Designing a minibinder for a DUF2190 domain-containing protein

The target is a DUF2190 domain-containing protein, or possibly one domain of it. Its binding site spans several strands and the adjoining loops, which a 68-residue minibinder meets mainly through its first helix.

Target sequence: MEVRKDGMLAKTLSTYDQFGYFYNEEVIPFGAGVMRGTDKETQCKLMVTGGSFLGIAAYRGVNVTDAREYPIKSTVEVITKGHVWVKAASTVVAGDKAACGENGKFAKTGTTNYDDIDGVFETSANSGEYAILWLK

Starting binder: SRRREERRLAQRLHRVFFQYSQRQLSDEEFARRLREVVGSPADIRRLMPRALPQEFEVMERYWRAARQ

Predicted complex (target, then binder):
């Protein structure tokens, strides 16, 4: 059926995309929202409500395990600007402004226990389906 | 400055690695671009000191496989 796209760029990498590397304090699934960790300059962890949102944990094709996740204390490629495939935690419609909540899940702005982020859903999706999230 | 030049080179290396990681480069393209950015495997370790051991192994293998 649908290929697992969690954390894959939806477009060819360009000069407008931004990403960085952060040490993860916990296991991070590909495509999950992450926040700044204990060392705000160098570490990340799964987003929680109230956290300082950082970006999306990118798909890592070089070091992929069957679990499709970053093991604890590895280096996460965090996408901070770009077009990224993520699973919608609830129904979204193209043009909806994005929010991120517990366990790095994504939904539209106004969803309970989700914090607004600087992003827009570029495609529509039902809960559990992939959508393109544009991180501005 | 020398630090600024090192950061630019590190950014280029990270970009090549990220593109390959995203399945946007073939193995041959990845190898060629690694050779364009760094002159030795020691440069990879210097520019990406926080890479996992298996990430260093992959980059070094493809760097050595490129014969340009």
């Amino acid at each position: 059926m649908e290929v697992r796209k969690d954390g894959m760029l939806a477009k060819t990498l360009s000069t407008y995309d931004q990403f960085g590397y952060f040490y993860n304090e916990e296991v991070i699934p590909f495509g999950a929202g992450v926040m700044r960790g204990t060392d705000k300059e160098t570490q990340c962890k799964l987003m929680v409500t109230g956290g300082s949102f950082l970006g999306i944990a990118a798909y890592r094709g070089v070091n992929v395990t069957d679990a499709r996740e970053y093991p604890i204390k590895s280096t996460v490629e965090v996408i901070t600007k770009g077009h990224v495939w993520v699973k919608a935690a609830s129904t979204v419609v193209a043009g909806d402004k994005a929010a991120c909540g517990e366990n790095g899940k994504f939904a539209k702005t106004g969803t309970t226990n989700y914090d607004d982020i600087d992003g827009v859903f570029e495609t529509s999706a039902n809960s559990g389906e992939y959508a393109i999230l544009w991180l501005k | 400055s020398r630090r600024r030049e090192e950061r630019r080179l590190a950014q280029r290396l990270h970009r090549v690695f990220f593109q390959y990681s995203q399945r946007q480069l073939s193995d041959e393209e990845f190898a060629r671009r690694l050779r364009e950015v760094v002159g030795s495997p020691a440069d990879i370790r210097r520019l990406m000191p926080r890479a996992l051991p298996q990430e260093f192994e992959v980059m070094e293998r493809y760097w050595r496989a490129a014969r340009q």

All structures and binding effects here are computed predictions, not measurements. Each step makes a substitution in the baseline, the best binder so far.

Step 1. Problem: Binder loop residue L52 rests against target S74. What does L52H do? Solution: Predicted binding is much stronger, and L52H enters the baseline. Histidine still touches S74. Binder H14 gains target F19 and E77, and binder R50 gains target Y21, while binder F17 loses target R60. A polar ring may suit the serine's surroundings better than leucine does.

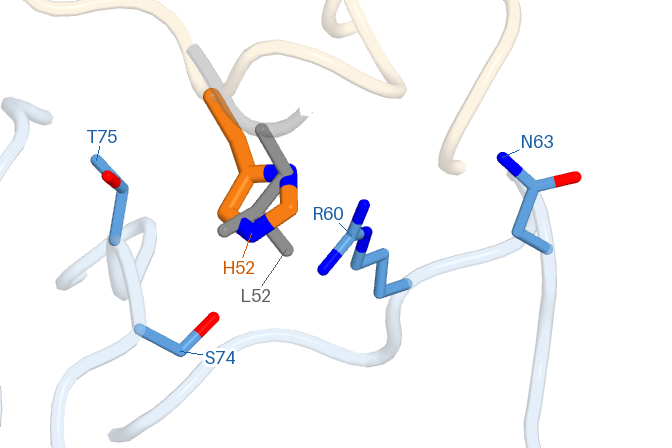
L52H, with the old side chain gray, the new one orange, and target R60, N63, S74 and T75 blue. Dashes in these pictures mark polar contacts in a single prediction; a bond that most other predictions lack is treated as absent in the text.

Step 2. Problem: Binder H52 now lies against target S74. How does H52V compare? Solution: It is expected to be a much weaker binder, so histidine stays. Valine only grazes target R60 and S74, and contacts elsewhere with target F19 and Y21 disappear. It is probably too short to support this loop against the target.

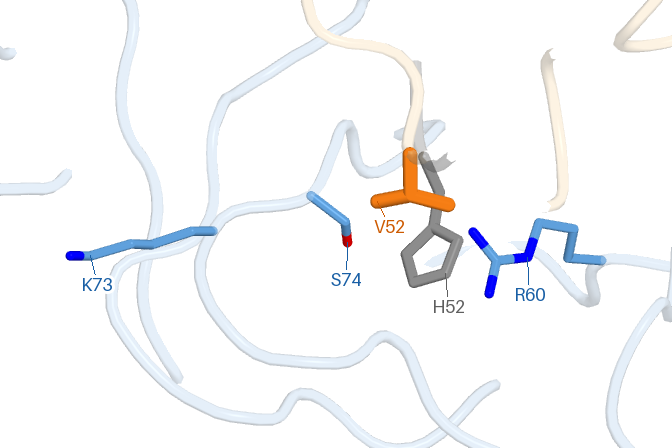
H52V near target R60, K73 and S74, with the old binder laid onto the new pose.

Step 3. Problem: In helix 1, binder F18 touches target L9, L13, F19, A58, E77 and I79. What follows from F18I? Solution: The substitution is predicted to weaken binding and is dropped. Isoleucine retains only L13, F19 and E77. Its branch next to the backbone may fit this largely hydrophobic patch awkwardly.

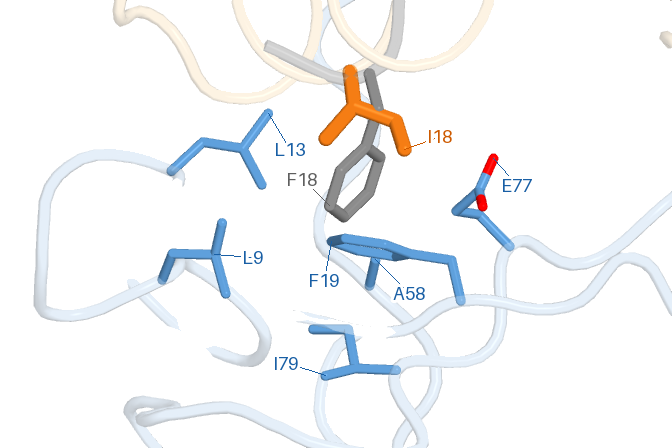
F18I among target L9, L13, F19, A58, E77 and I79.

Step 4. Problem: Binder F18 still covers that patch. What about F18L? Solution: This variant is predicted to bind more tightly and becomes the baseline. Leucine touches just target F19 and E77, but binder A10 now meets target Y21, and binder Q11 hydrogen-bonds to the backbone of target F19. Although some other contacts go, leucine's shape may let the helix settle better.

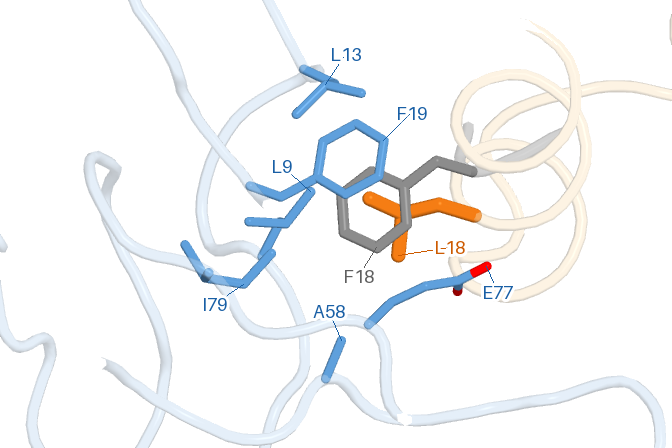
F18L among target L9, L13, F19, A58, E77 and I79.

Step 5. Problem: Binder S21, in helix 1, touches target R60 and shares a backbone-to-backbone hydrogen bond with target G61. How does S21L fare? Solution: It is a far poorer predicted binder, and serine remains. The variant cannot be placed reliably on the target. A larger nonpolar group plausibly interferes with the close approach to the target's loop backbone.

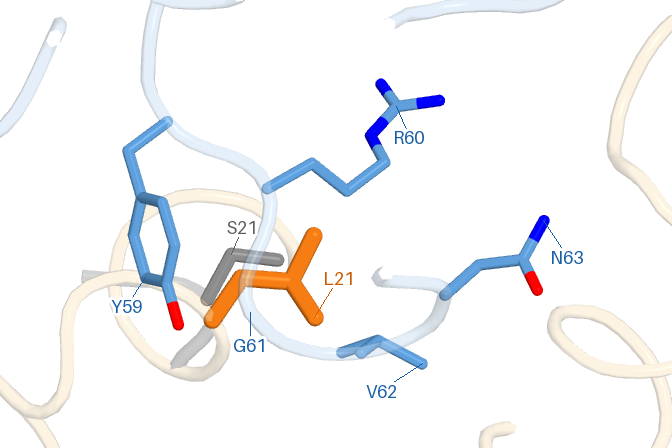
S21L laid onto the earlier design's pose, beside target Y59, R60, G61, V62 and N63.

Step 6. Problem: Binder F17, also in helix 1, leans on target R60 and V62. What does L do here, in F17L? Solution: Predicted binding is about the same, so the baseline stands. Leucine keeps both partners, with gains and losses elsewhere. The aromatic ring appears dispensable.

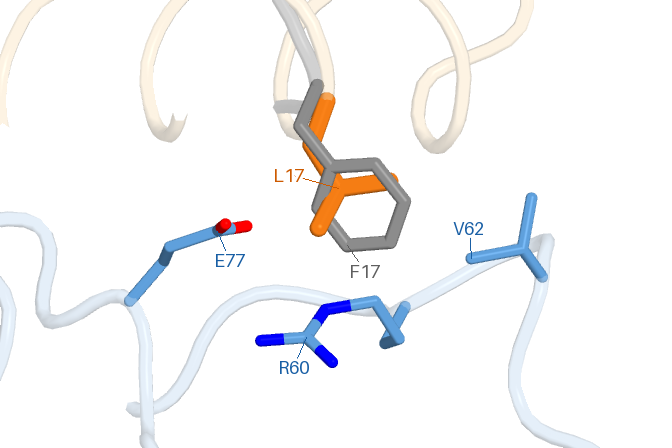
F17L beside target R60, V62 and E77.

Step 7. Problem: Binder L18 contacts target F19 and E77. What is the effect of L18N? Solution: The variant is predicted to bind far more weakly and is set aside. The binder shifts, and asparagine touches target R60 and hydrogen-bonds to E77. It leaves F19, as does binder Q11, while binder A10 leaves target Y21. New polar bonds apparently cannot replace the hydrophobic fit.

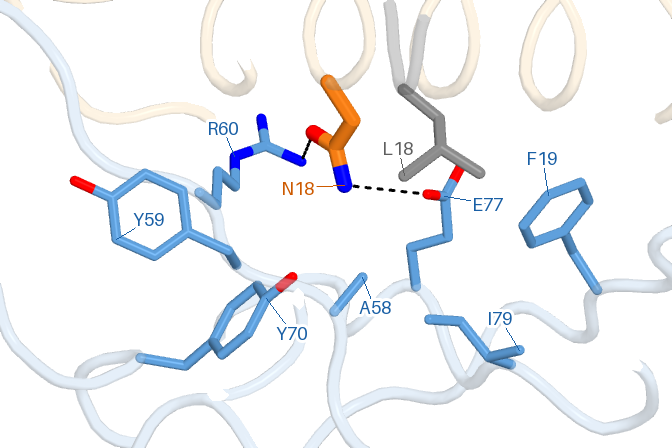
L18N with target residues including F19, R60, E77 and I79.

Step 8. Problem: Binder F17 sits against target R60 and V62. How does F17I compare? Solution: Predicted binding is essentially unchanged, and phenylalanine stays. Isoleucine keeps R60 and trades V62 for target E77, suggesting that this position accepts several hydrophobic shapes.

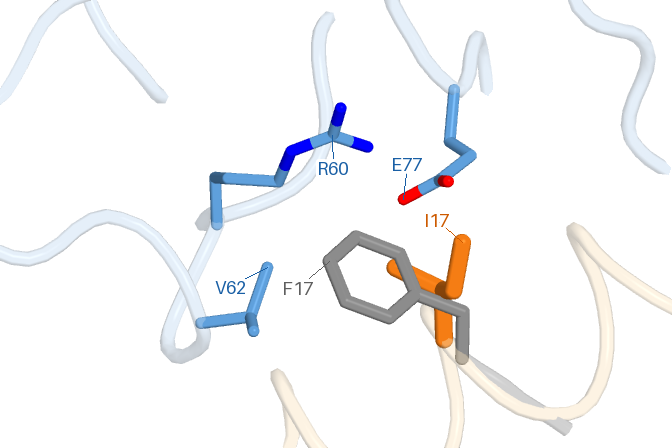
F17I beside target R60, V62 and E77.

Step 9. Problem: Binder Q11, in helix 1, touches target F19 and hydrogen-bonds to its backbone. What happens with Q11M? Solution: It is expected to bind about as well, leaving the baseline unchanged. Methionine gives up the hydrogen bond but contacts target F19 and Y21, so nonpolar contact may offset the loss.

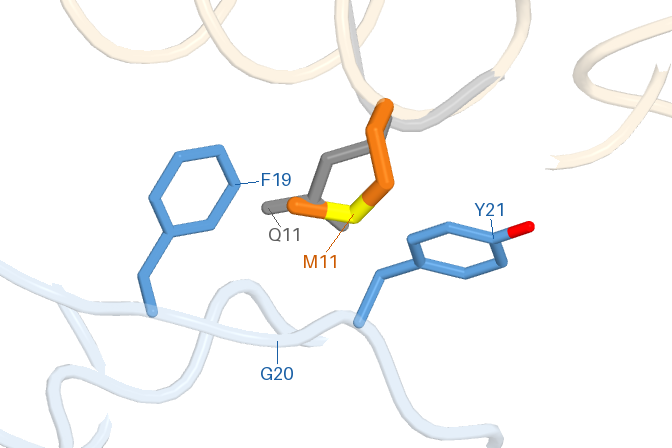
Q11M beside target F19, G20 and Y21.

Step 10. Problem: Binder loop residue R23 hydrogen-bonds to target Y59. What does the charge reversal R23E do? Solution: Predicted binding stays level, and arginine is retained. Glutamate forms a salt bridge with target R4 instead, so one polar interaction seems to stand in for another.

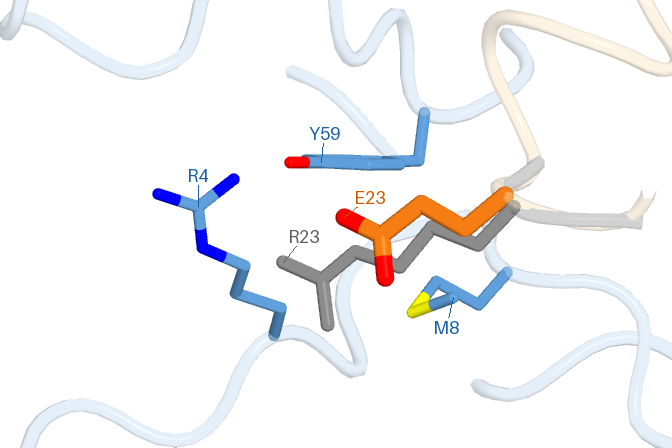
R23E near target R4, M8 and Y59.

Step 11. Problem: Binder S21 meets target R60 and the backbone of G61. How does S21N fare? Solution: It is a comparable predicted binder and is not carried forward. Asparagine preserves those contacts and adds hydrogen bonds to the backbone of target G61 and V62. The cost of removing water from its amide may cancel their benefit.

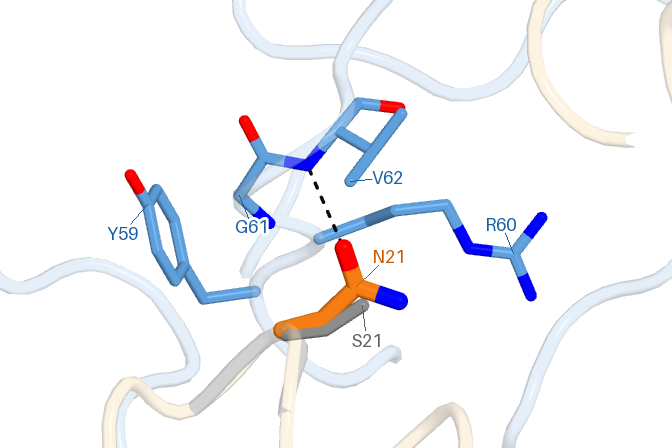
S21N beside target Y59, R60, G61 and V62.

Step 12. Problem: At the end of helix 1, binder Q22 hydrogen-bonds to the backbone of target G7, L9 and Y59 and lies against M8 and L9. What follows from Q22I? Solution: Predicted binding is much weaker, so glutamine stays. No dependable bound arrangement emerges. Isoleucine's side chain cannot form hydrogen bonds, which probably removes an anchor to the target's loops.

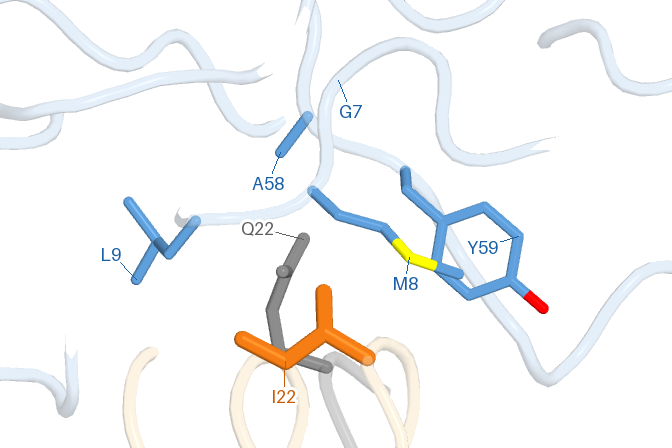
Q22I among target G7, M8, L9, A58 and Y59.

Step 13. Problem: Binder S21 lies close to target R60 and G61. What about S21Y? Solution: It is predicted to weaken binding greatly and is discarded. The binder's placement becomes uncertain. Together with leucine and asparagine, tyrosine suggests that this position needs a side chain both compact and polar.

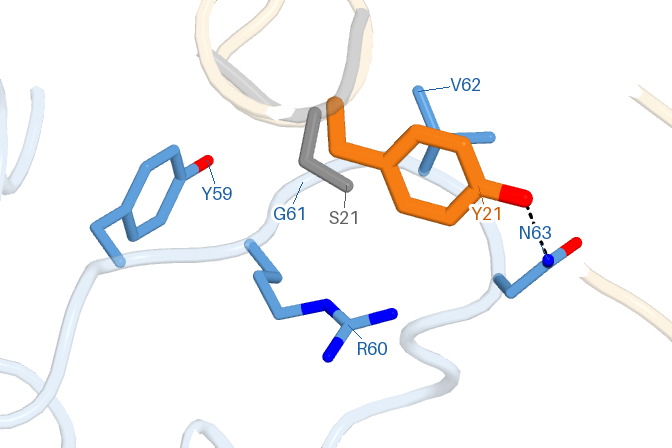
S21Y beside target Y59, R60, G61, V62 and N63.

Step 14. Problem: Binder L18 touches target F19 and E77. How does L18Y compare? Solution: It is expected to be a weaker binder, and leucine remains. Tyrosine also reaches target L9 and L13, but binder A10 and Q11 lose target Y21 and F19, respectively. As with phenylalanine, the large ring may hold that part of the helix away.

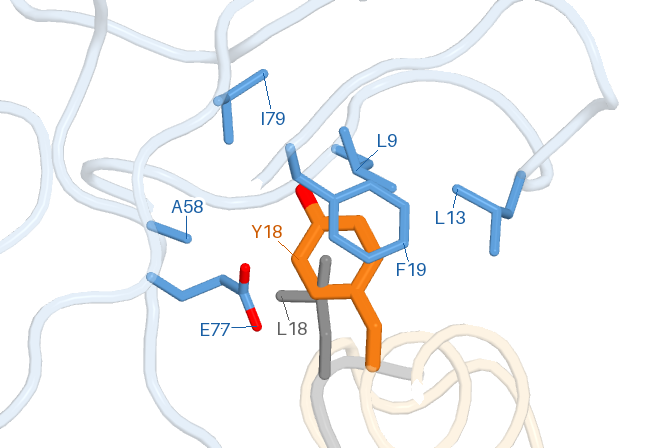
L18Y among target L9, L13, F19, A58, E77 and I79.

Step 15. Problem: In helix 4, binder E55 touches target N63 and forms a salt bridge with target R60. What does E55M do? Solution: The variant is predicted to bind much more weakly, so glutamate is kept. Its position on the target is unresolved. Neutral methionine cannot pair with the arginine's charge, a likely cause.

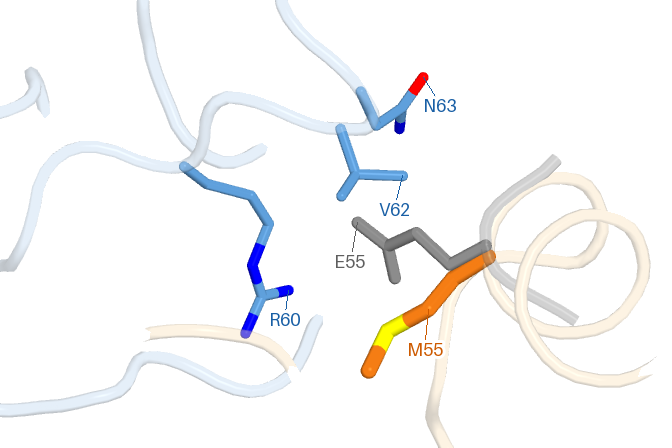
E55M laid onto the earlier design's pose, near target R60, V62 and N63.

Step 16. Problem: Binder loop residue R50 rests on target Y23. What happens with R50H? Solution: Predicted binding is much the same, and the baseline holds. Histidine keeps Y23 and adds target S74, suggesting that arginine's length and charge are not essential here.

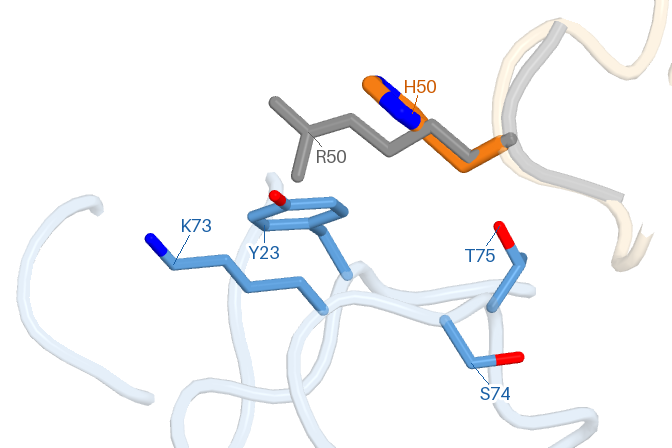
R50H near target Y23, K73, S74 and T75.

Step 17. Problem: Binder A10, in helix 1, touches target Y21. How does A10E fare? Solution: It is a much poorer predicted binder, and alanine stays. Glutamate keeps the contact and adds a hydrogen bond to Y21, but binder Q11 and H14 lose target F19. The longer, charged side chain may disturb the helix's close fit.

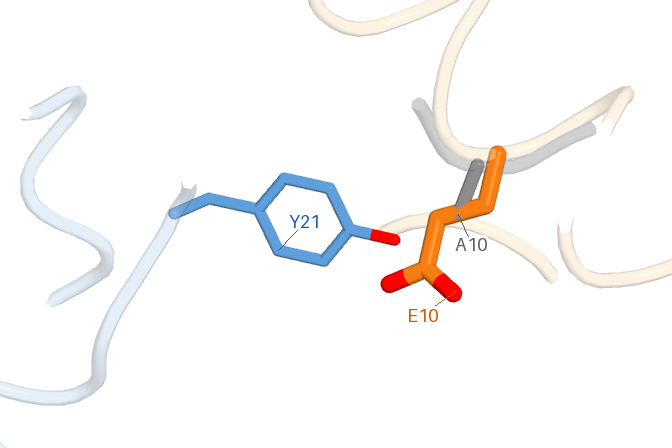
A10E beside target Y21.

The best design overall is L52H/F18L, which is expected to be a much stronger binder than the starting design and has a confidently predicted interface.

Final binder: SRRREERRLAQRLHRVFLQYSQRQLSDEEFARRLREVVGSPADIRRLMPRAHPQEFEVMERYWRAARQ

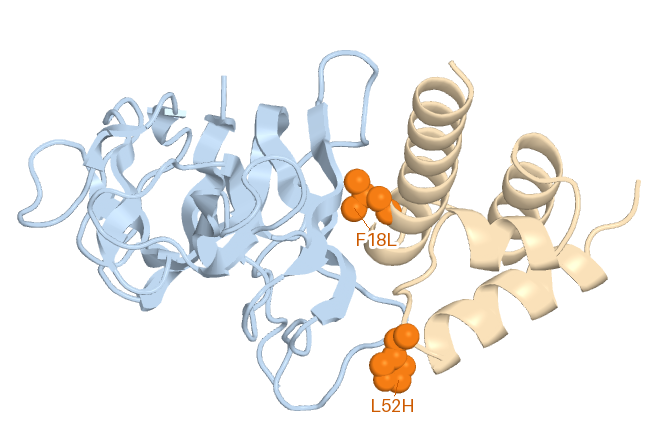
The final complex, with the target pale blue, the binder pale orange and the L52H/F18L side chains as orange spheres.

The predictions favor a binder whose first helix lies closely along target L13, F19 and Y21. At binder position 18, leucine does best, ahead of aromatic rings, isoleucine and asparagine. At position 10, small alanine is preferred to glutamate. Histidine is favored over leucine or valine at loop position 52, although it makes no clear contact in the final complex, so contacts alone do not explain its advantage.

The predictions also favor keeping the binder's polar anchors: a compact serine or asparagine at 21 beside target G61, glutamine at 22 to bond with the target's loop backbones, and glutamate at 55 opposite target R60. Hydrophobic or bulky replacements there are best avoided. Binder positions 11, 17, 23 and 50 tolerate the alternatives tried, and extra contacts do not by themselves bring stronger predicted binding.